Q: The target is a DUF2285 domain-containing protein from Mesorhizobium, possibly just one domain of it. Its sequence: MPNKASAVSTHVPWSGHLTAYDREHQPIFLMLLQAWFEEAGVEEMAEILGIDPWEEPVRARDAVRSHLDRLVWQLLTTGLFKD

The starting binder is an antibody Fv: VH: QVQLVQSGAEVKKPGSSVKVSCKASGGTFSNNIVGWVRQAPGQGLEWVGSVAPESGYTNYARKFQGRVTITADKSSNIAYMELTSLRFEDTAVYYCARNYVDEEGGDYYLRPTAFGVWGQGTTVTVSS VL: QSALTQPPSASGSPGQSVTISCTGTYNEIVGGRLVSWYQQHAGKVPKLMIFELSERPSGVPDRFSGSKSGNTASLTVSGLQAEDEADYYCSSFDVRQRSLVFGGGTKLTVL

Predicted starting complex, target first:
């Protein structure tokens, strides 16, 4: 199996506008929103991002933080995930 | 450096409306979030809603949905909050606030849920 | 009836440490790690002291620190000084309401 460590970024590319990363990963952000709504822990969210939280616990924590920060920006500044 | 200057105090009757303004100086609202937070006398802070001035997109606290309208005018660098059907319980100081931006990082360190710059507040009194 | 619960008061003597708690009604409020803390002196506007659980804005002394355990975030003020007497509010993002929420506030008294 090829190395998938970079399938998502550990740190979301940040901009004050929607990015290609935001658009390309929209299904992942939606799964994170649903998981968050359902009180999922950091480990489950890391697995949504394709990161093994037991093998890479620091990367998992950092990636979950970064993506949740970006998701909140999307929720507060755009119409994404409105329903 | 950014300062937020709000319009003056208002005295209103129940059932009327109020529109509070918030002007940024020393910078712009672009790529930021402007929030409105109120504080009733002797009470805590309460989030009313927010606007992203670049897109015009808004979010309102559920209890204010249908009574509040938050807007931003990019050309004048002014945000507004209008609250309708005023009640005695709406008596409060209304603050505008802008999200925190890390001074060393610029725009890419935007913190959308943390209010780093606050206006001086606008007292709205609802009385008969 | 905020989704974030704080004790109404806290106190300590100069030089001591005090911890103020902020507990979410459900885990994801604090679990989202977007907790901020604000200090408000009487008659003044709020001031951001901590963002994203534990980060300090420029100019906030390092005796203010933030942490989390489970669904409870904590603000710790070490080396307590008279000027720390103020109201303290936590805030977070409530994903279910798609809104920011504040705790009810804690009045910190320096004895």

Where is the site?

A: It spans helical residues around W36 and from R61 to T77, plus loops at W14–H17 and T78–K82. All structures and binding changes here come from a computer model's assessment of each interface, not from measurement. Binder residues are marked HC (heavy chain) or LC (light chain) and numbered sequentially along each chain; unmarked residues are the target's.

Q: Estimate whether HC I33→L, LC E28→Q and LC E55→T together improve, impair or maintain binding.

A: They likely maintain it. In CDR-H1, HC I33 packs against L76 and T77, which leucine only grazes. The LC replacements give up a hydrogen bond to W36 and a faint touch on R65, but remove a negative charge near E39. These effects may cancel; the starting design stays.

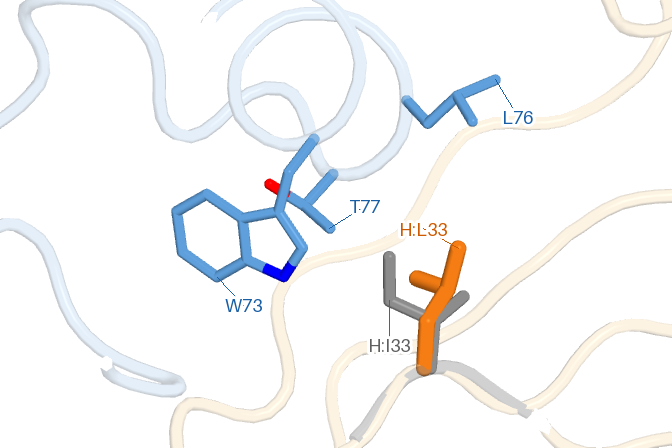
HC I33→L near W73, L76 and T77, with the old binder laid onto the new pose; close-ups show old side chains gray, new ones orange and target residues blue. Only one of the repeated predictions is pictured each time, with dashes for its possible hydrogen bonds; the description keeps to bonds found in a majority of the models.

Q: Does the mutant with HC S55→I and HC P112→T retain less affinity than the best design so far?

A: Yes, far less is predicted. HC S55 in CDR-H2 hydrogen-bonds to the T77 backbone, and HC P112 in CDR-H3 rests on V72 and W73. The mutant has no reliable placement, so losing the hydroxyl or the rigid proline are only possible explanations.

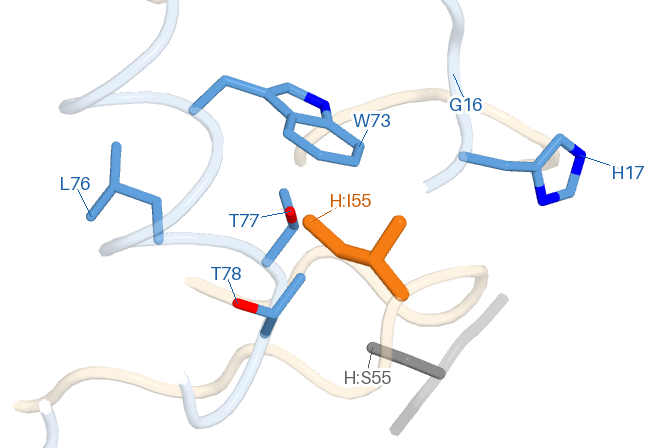
HC S55→I near H17 and T77, laid onto the earlier design's pose.

Q: Can I order HC Y100→I, LC G31→D and LC L34→F without worrying about losing binding?

A: Yes, binding is predicted to improve, and all three carry forward. In CDR-L1, LC F34 keeps leucine's contacts with W36 and V72 and adds L68, plausibly filling this hydrophobic patch better. The other two positions make no stable contact before or after, though indirect contributions are possible.

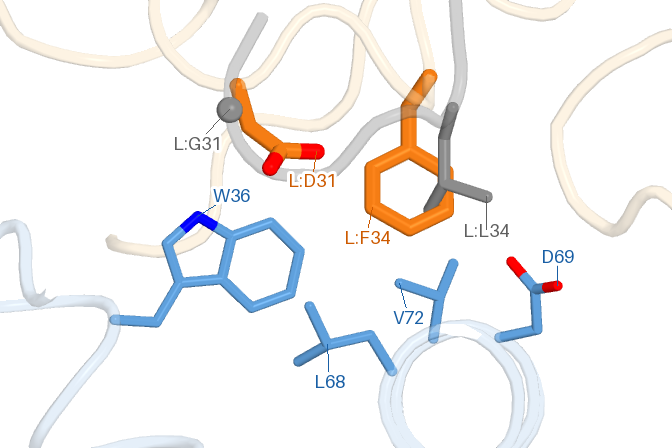
LC L34→F and LC G31→D with W36, L68, D69 and V72.

Q: True or false: with LC F34→L and LC V95→I, the binder no longer binds as well as the best design so far.

A: True, it is expected to bind less well. Returning to leucine loses L68, while LC I95 in CDR-L3 adds F37 to valine's W36 contact. That suggests the phenylalanine matters, without isolating it.

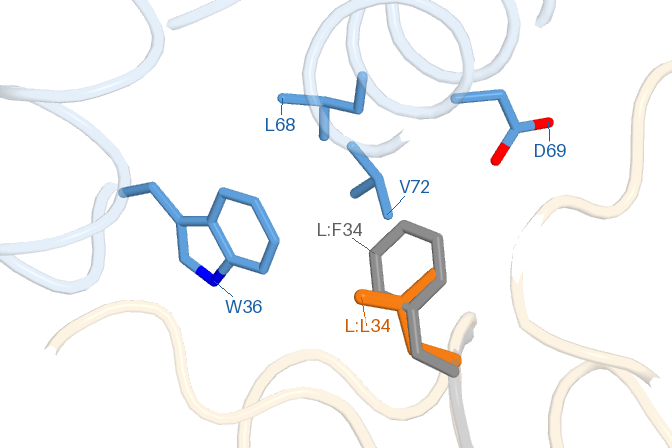
LC F34→L with W36, L68 and V72.

Q: How would you estimate HC S50→R, HC D107→F and LC R33→K affect binding?

A: They likely impair it. HC R50 turns a faint L76 contact into packing and a backbone hydrogen bond. LC K33 trades L68 for a D69 salt bridge but stays positive beside R65. HC position 107 makes no stable contact either way. The binder shifts and loses W73 contacts, perhaps outweighing the new bonds.

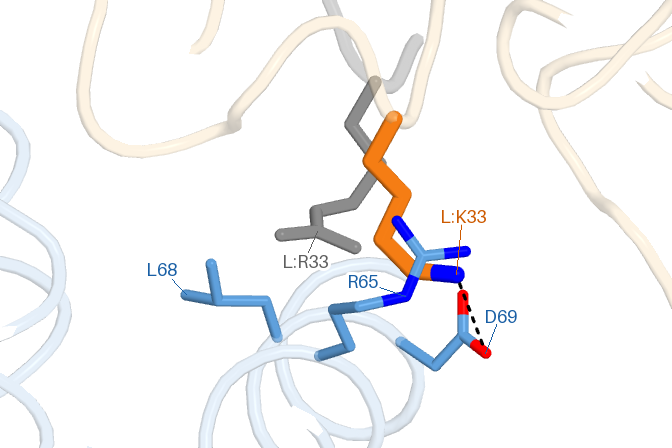
LC R33→K with R65, L68 and D69.

Q: Does the mutant with HC A52→G, HC T58→V and LC F93→I retain less affinity?

A: No, predicted affinity is about the same, and the best design so far stays. HC G52 loses W73 and only brushes T77. HC V58 keeps the T77 hydrogen bond, which uses only backbone atoms. LC I93 drops L75 but still covers W36, V72 and L76, apparently enough.

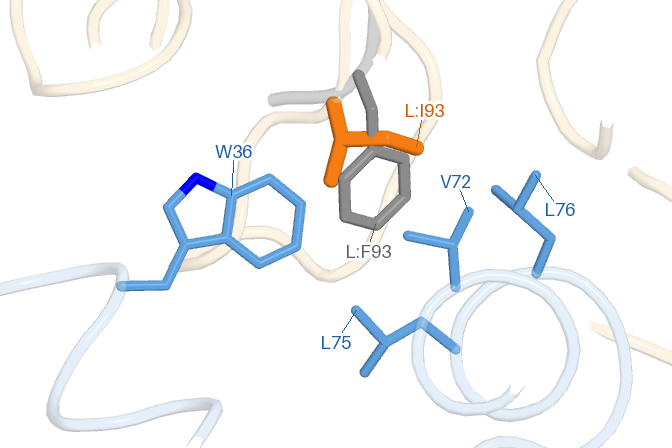
LC F93→I with W36, V72, L75 and L76.

Q: Can I order HC S50→Y, HC A52→I and LC R33→Q without risking binding?

A: No, binding likely drops sharply. HC Y50 gains a hydrogen bond to the L76 backbone, HC I52 loses W73, and LC Q33 exchanges L68 for D69 and a bond to the R65 backbone. Again a large residue at HC position 50 accompanies a shifted pose, possibly through crowding.

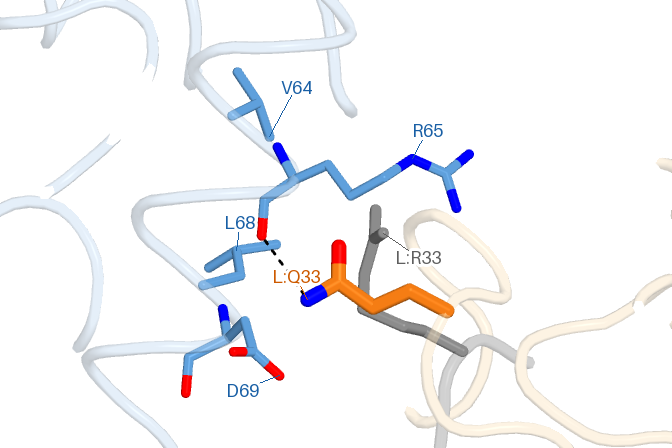
LC R33→Q with R65, L68 and D69.

Q: True or false: HC T58→D with LC F34→V weakens binding.

A: True, by prediction. HC D58 preserves the backbone bond to T77, but LC V34 loses W36 and L68 and scarcely reaches V72. Both smaller substitutes for LC F34 thus appear in weaker mutants, suggesting this patch favors a large ring.

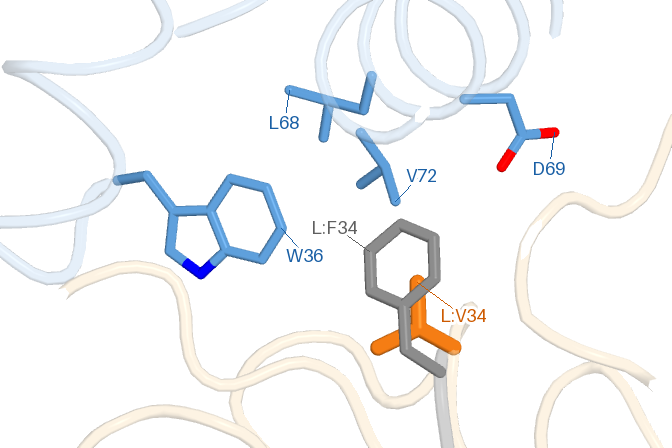
LC F34→V with W36, L68 and V72.

Q: Estimate whether HC I33→R with LC R33→L improves, impairs or maintains binding.

A: It likely improves binding, and both carry forward. HC R33 leaves isoleucine's W73 and T77 contacts to pack against L76 and hydrogen-bond to its backbone. LC L33 keeps arginine's packing on R65 and L68 without the positive charge that probably repels R65. The pose shifts too, and HC D107 gains a hydrogen bond to S15. Either replacement could be responsible.

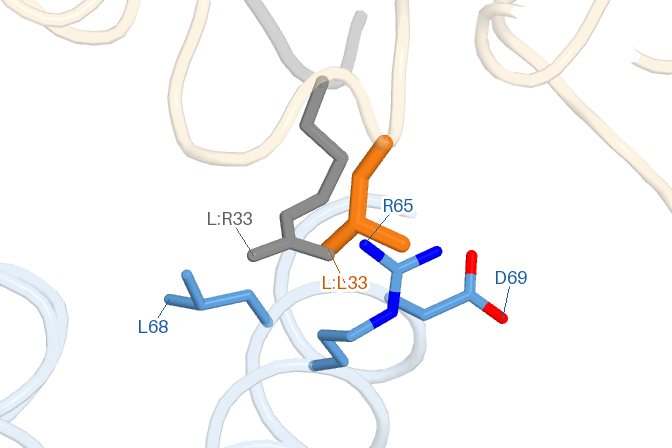
LC R33→L with R65, L68 and D69.

Q: Does the mutant with HC E54→T and LC R98→Y hold less affinity than the best design so far?

A: Yes, much less in the model. HC T54, shorter than glutamate, loses the H17 hydrogen bond. LC Y98 keeps L75 and adds K82 but loses arginine's bond to the F81 backbone. HC D107 also lets go of S15 and G16, so lost polar anchors may explain the drop.

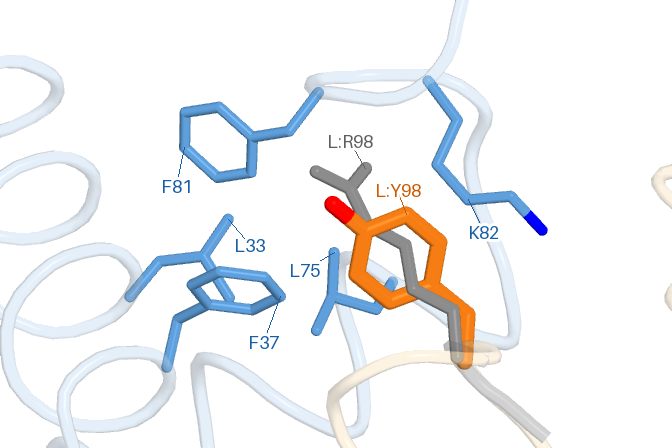
LC R98→Y with L75, F81 and K82.

Q: Can I order HC Y57→W and HC Y109→F and count on keeping binding?

A: No, a large loss is predicted. HC W57 still lies along T77–G79, adding K82 and a bond to the T78 backbone, but leaves L76. HC F109 keeps W14 but lacks the hydroxyl that bonds to D69. HC D107 again loses its hold.

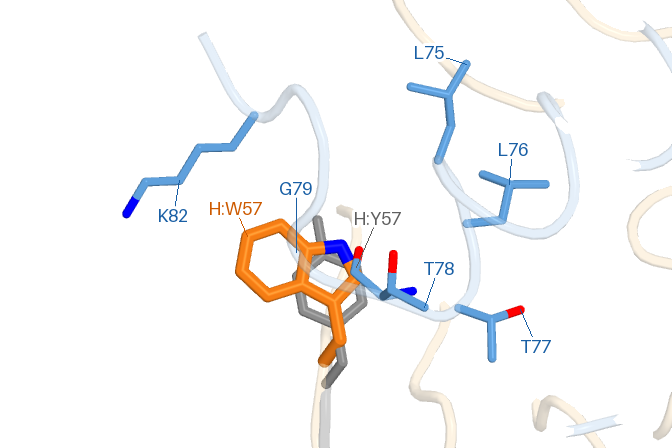
HC Y57→W with L76, T77, T78, G79 and K82.

Q: True or false: with HC T113→Q, LC L33→D and LC R98→Y, the binder no longer binds as well.

A: True, modelled binding is far weaker. The originals respectively skim V72 and L76, pack against R65 and L68, and bond to F81. Aspartate may suit hydrophobic L68 poorly, but the model cannot place this mutant with confidence, so the cause is uncertain.

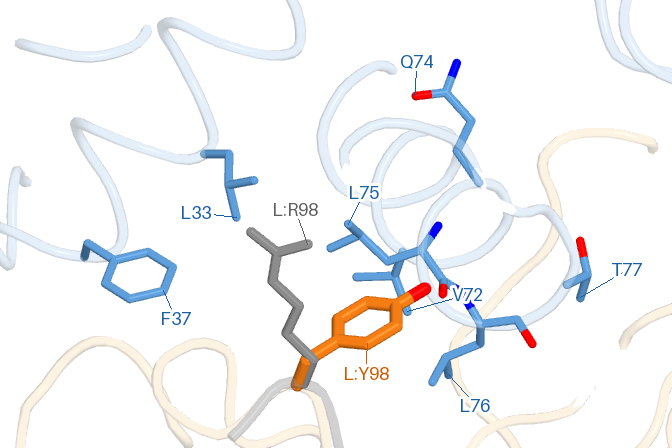
LC R98→Y near L75 and L76, laid onto the earlier design's pose.

Q: What is your estimate for HC N59→M with LC V95→L?

A: They likely impair binding greatly. HC M59 firms up a marginal L76 contact, and LC L95 adds the target's L33 to W36 and F37. However, HC R33 loses its bond to L76 and HC D107 its bond to S15. The extra bulk may displace those anchors.

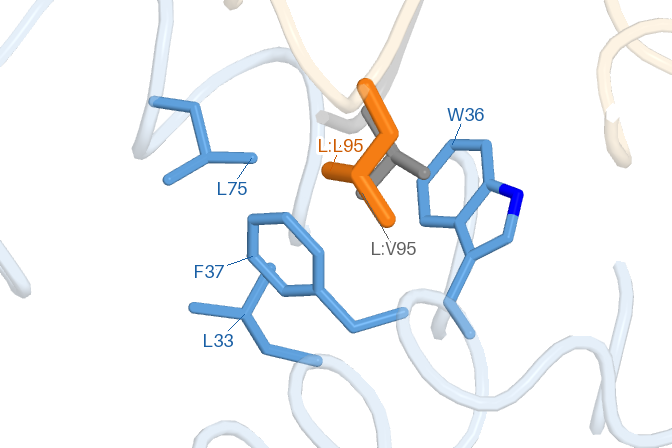
LC V95→L with the target's L33, W36 and F37.

Q: Does the mutant with HC E54→D, LC R96→L and LC L100→F retain less affinity?

A: Yes, the prediction is far lower, with no dependable pose. HC E54 bonds to H17, which aspartate may be too short to reach. LC R96 and LC L100 only graze F37 and L76, respectively, so their contacts explain little.

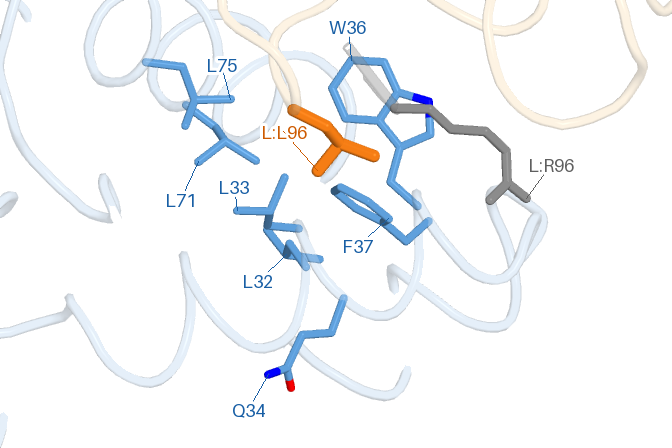
LC R96→L near W36 and F37, laid onto the earlier design's pose.

Q: Is HC S55→L with HC Y109→F safe to order?

A: No, binding likely drops. HC L55 replaces a light touch on T77 with packing against H17 and W73. But HC F109 again forfeits the D69 bond, and HC D107 releases S15 and G16. Both mutants lacking this hydroxyl fare worse, hinting that it helps seat CDR-H3.

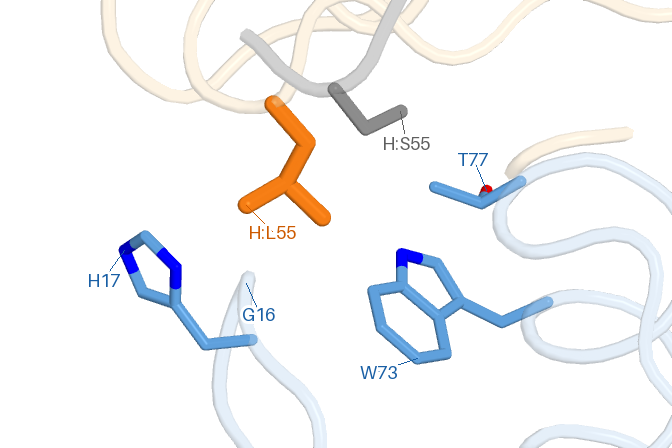
HC S55→L with H17, W73 and T77.

Q: True or false: HC Y57→N, HC Y108→R and LC R98→G leave the binder weaker than the best design so far.

A: True, it is predicted to be much weaker. HC N57 loses L76 and G79, HC R108 abandons tyrosine's hydrogen bonds and packing with G16, and LC G98 has no side chain to reach L75 or F81. The blame cannot be divided.

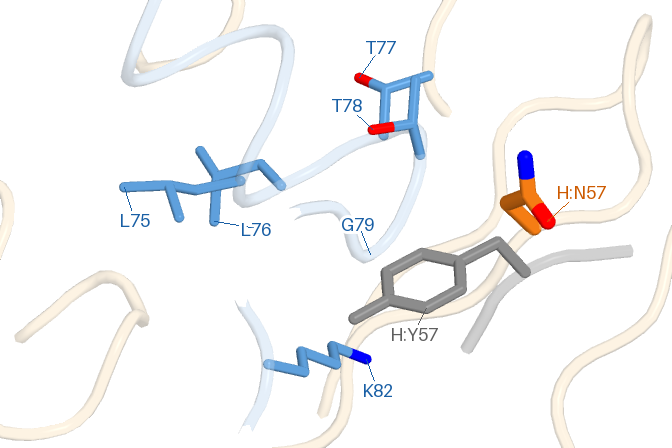
HC Y57→N with L76, T77, T78 and G79.

Q: Estimate the effect of HC E54→I, HC L110→F and LC L33→I on binding.

A: They likely impair it. HC F110 adds W14 to leucine's W73 contact, and LC I33 keeps R65 and L68. HC I54 cannot hydrogen-bond to H17, though, and HC D107 and HC Y108 each lose a bond to G16, which may outweigh the added packing.

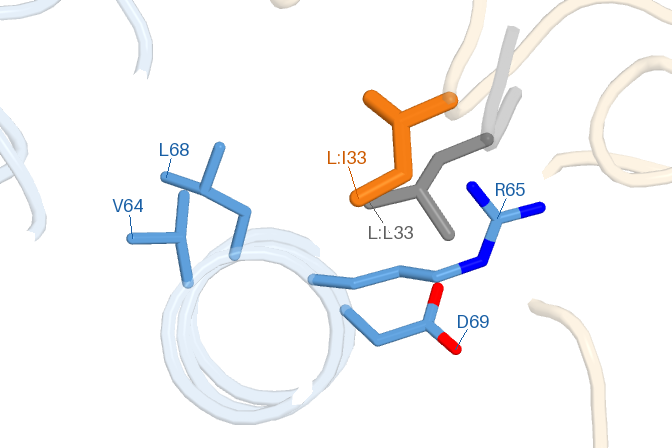
LC L33→I with R65, L68 and D69.

Q: Which design is best overall?

A: The one carrying HC I33→R, HC Y100→I, LC G31→D, LC R33→L and LC L34→F. Its interface is modelled with confidence, and its predicted binding is far better than the starting design's. LC D31, initially without a stable partner, now forms salt bridges with R61 and R65. Its sequence: VH: QVQLVQSGAEVKKPGSSVKVSCKASGGTFSNNRVGWVRQAPGQGLEWVGSVAPESGYTNYARKFQGRVTITADKSSNIAYMELTSLRFEDTAVYYCARNIVDEEGGDYYLRPTAFGVWGQGTTVTVSS VL: QSALTQPPSASGSPGQSVTISCTGTYNEIVDGLFVSWYQQHAGKVPKLMIFELSERPSGVPDRFSGSKSGNTASLTVSGLQAEDEADYYCSSFDVRQRSLVFGGGTKLTVL

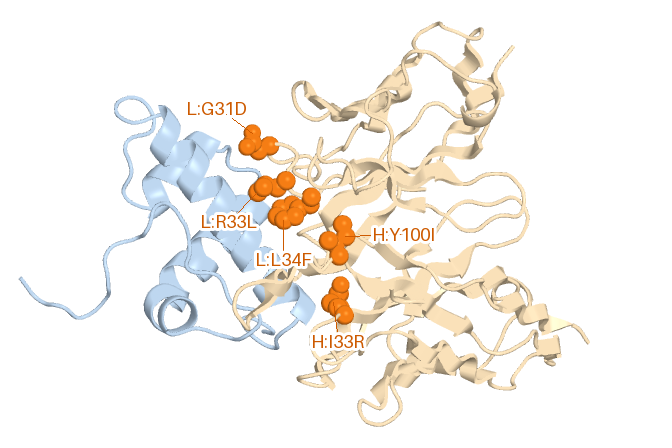
The final complex, with the target pale blue, the binder pale orange and side chains that differ from the start as orange spheres.

Q: What does this target want from a binder?

A: The predictions favor hydrophobic cover for W36, L68, V72 and L76: an aromatic ring at LC position 34, with phenylalanine or isoleucine at LC position 93. Beside R65, they favor uncharged LC L33 and acidic LC D31.

Around that core, they favor HC Y57 along L76–G79 and well-placed hydrogen bonds: HC R33 and LC R98 to the L76 and F81 backbones, HC E54 to H17, HC Y109 to D69, and HC D107 and HC Y108 to the S15–G16 loop.

They disfavor shrinking LC F34, enlarging HC S50, and gaining packing at the expense of those bonds. Since every mutant combines replacements, these single-position preferences remain inferences.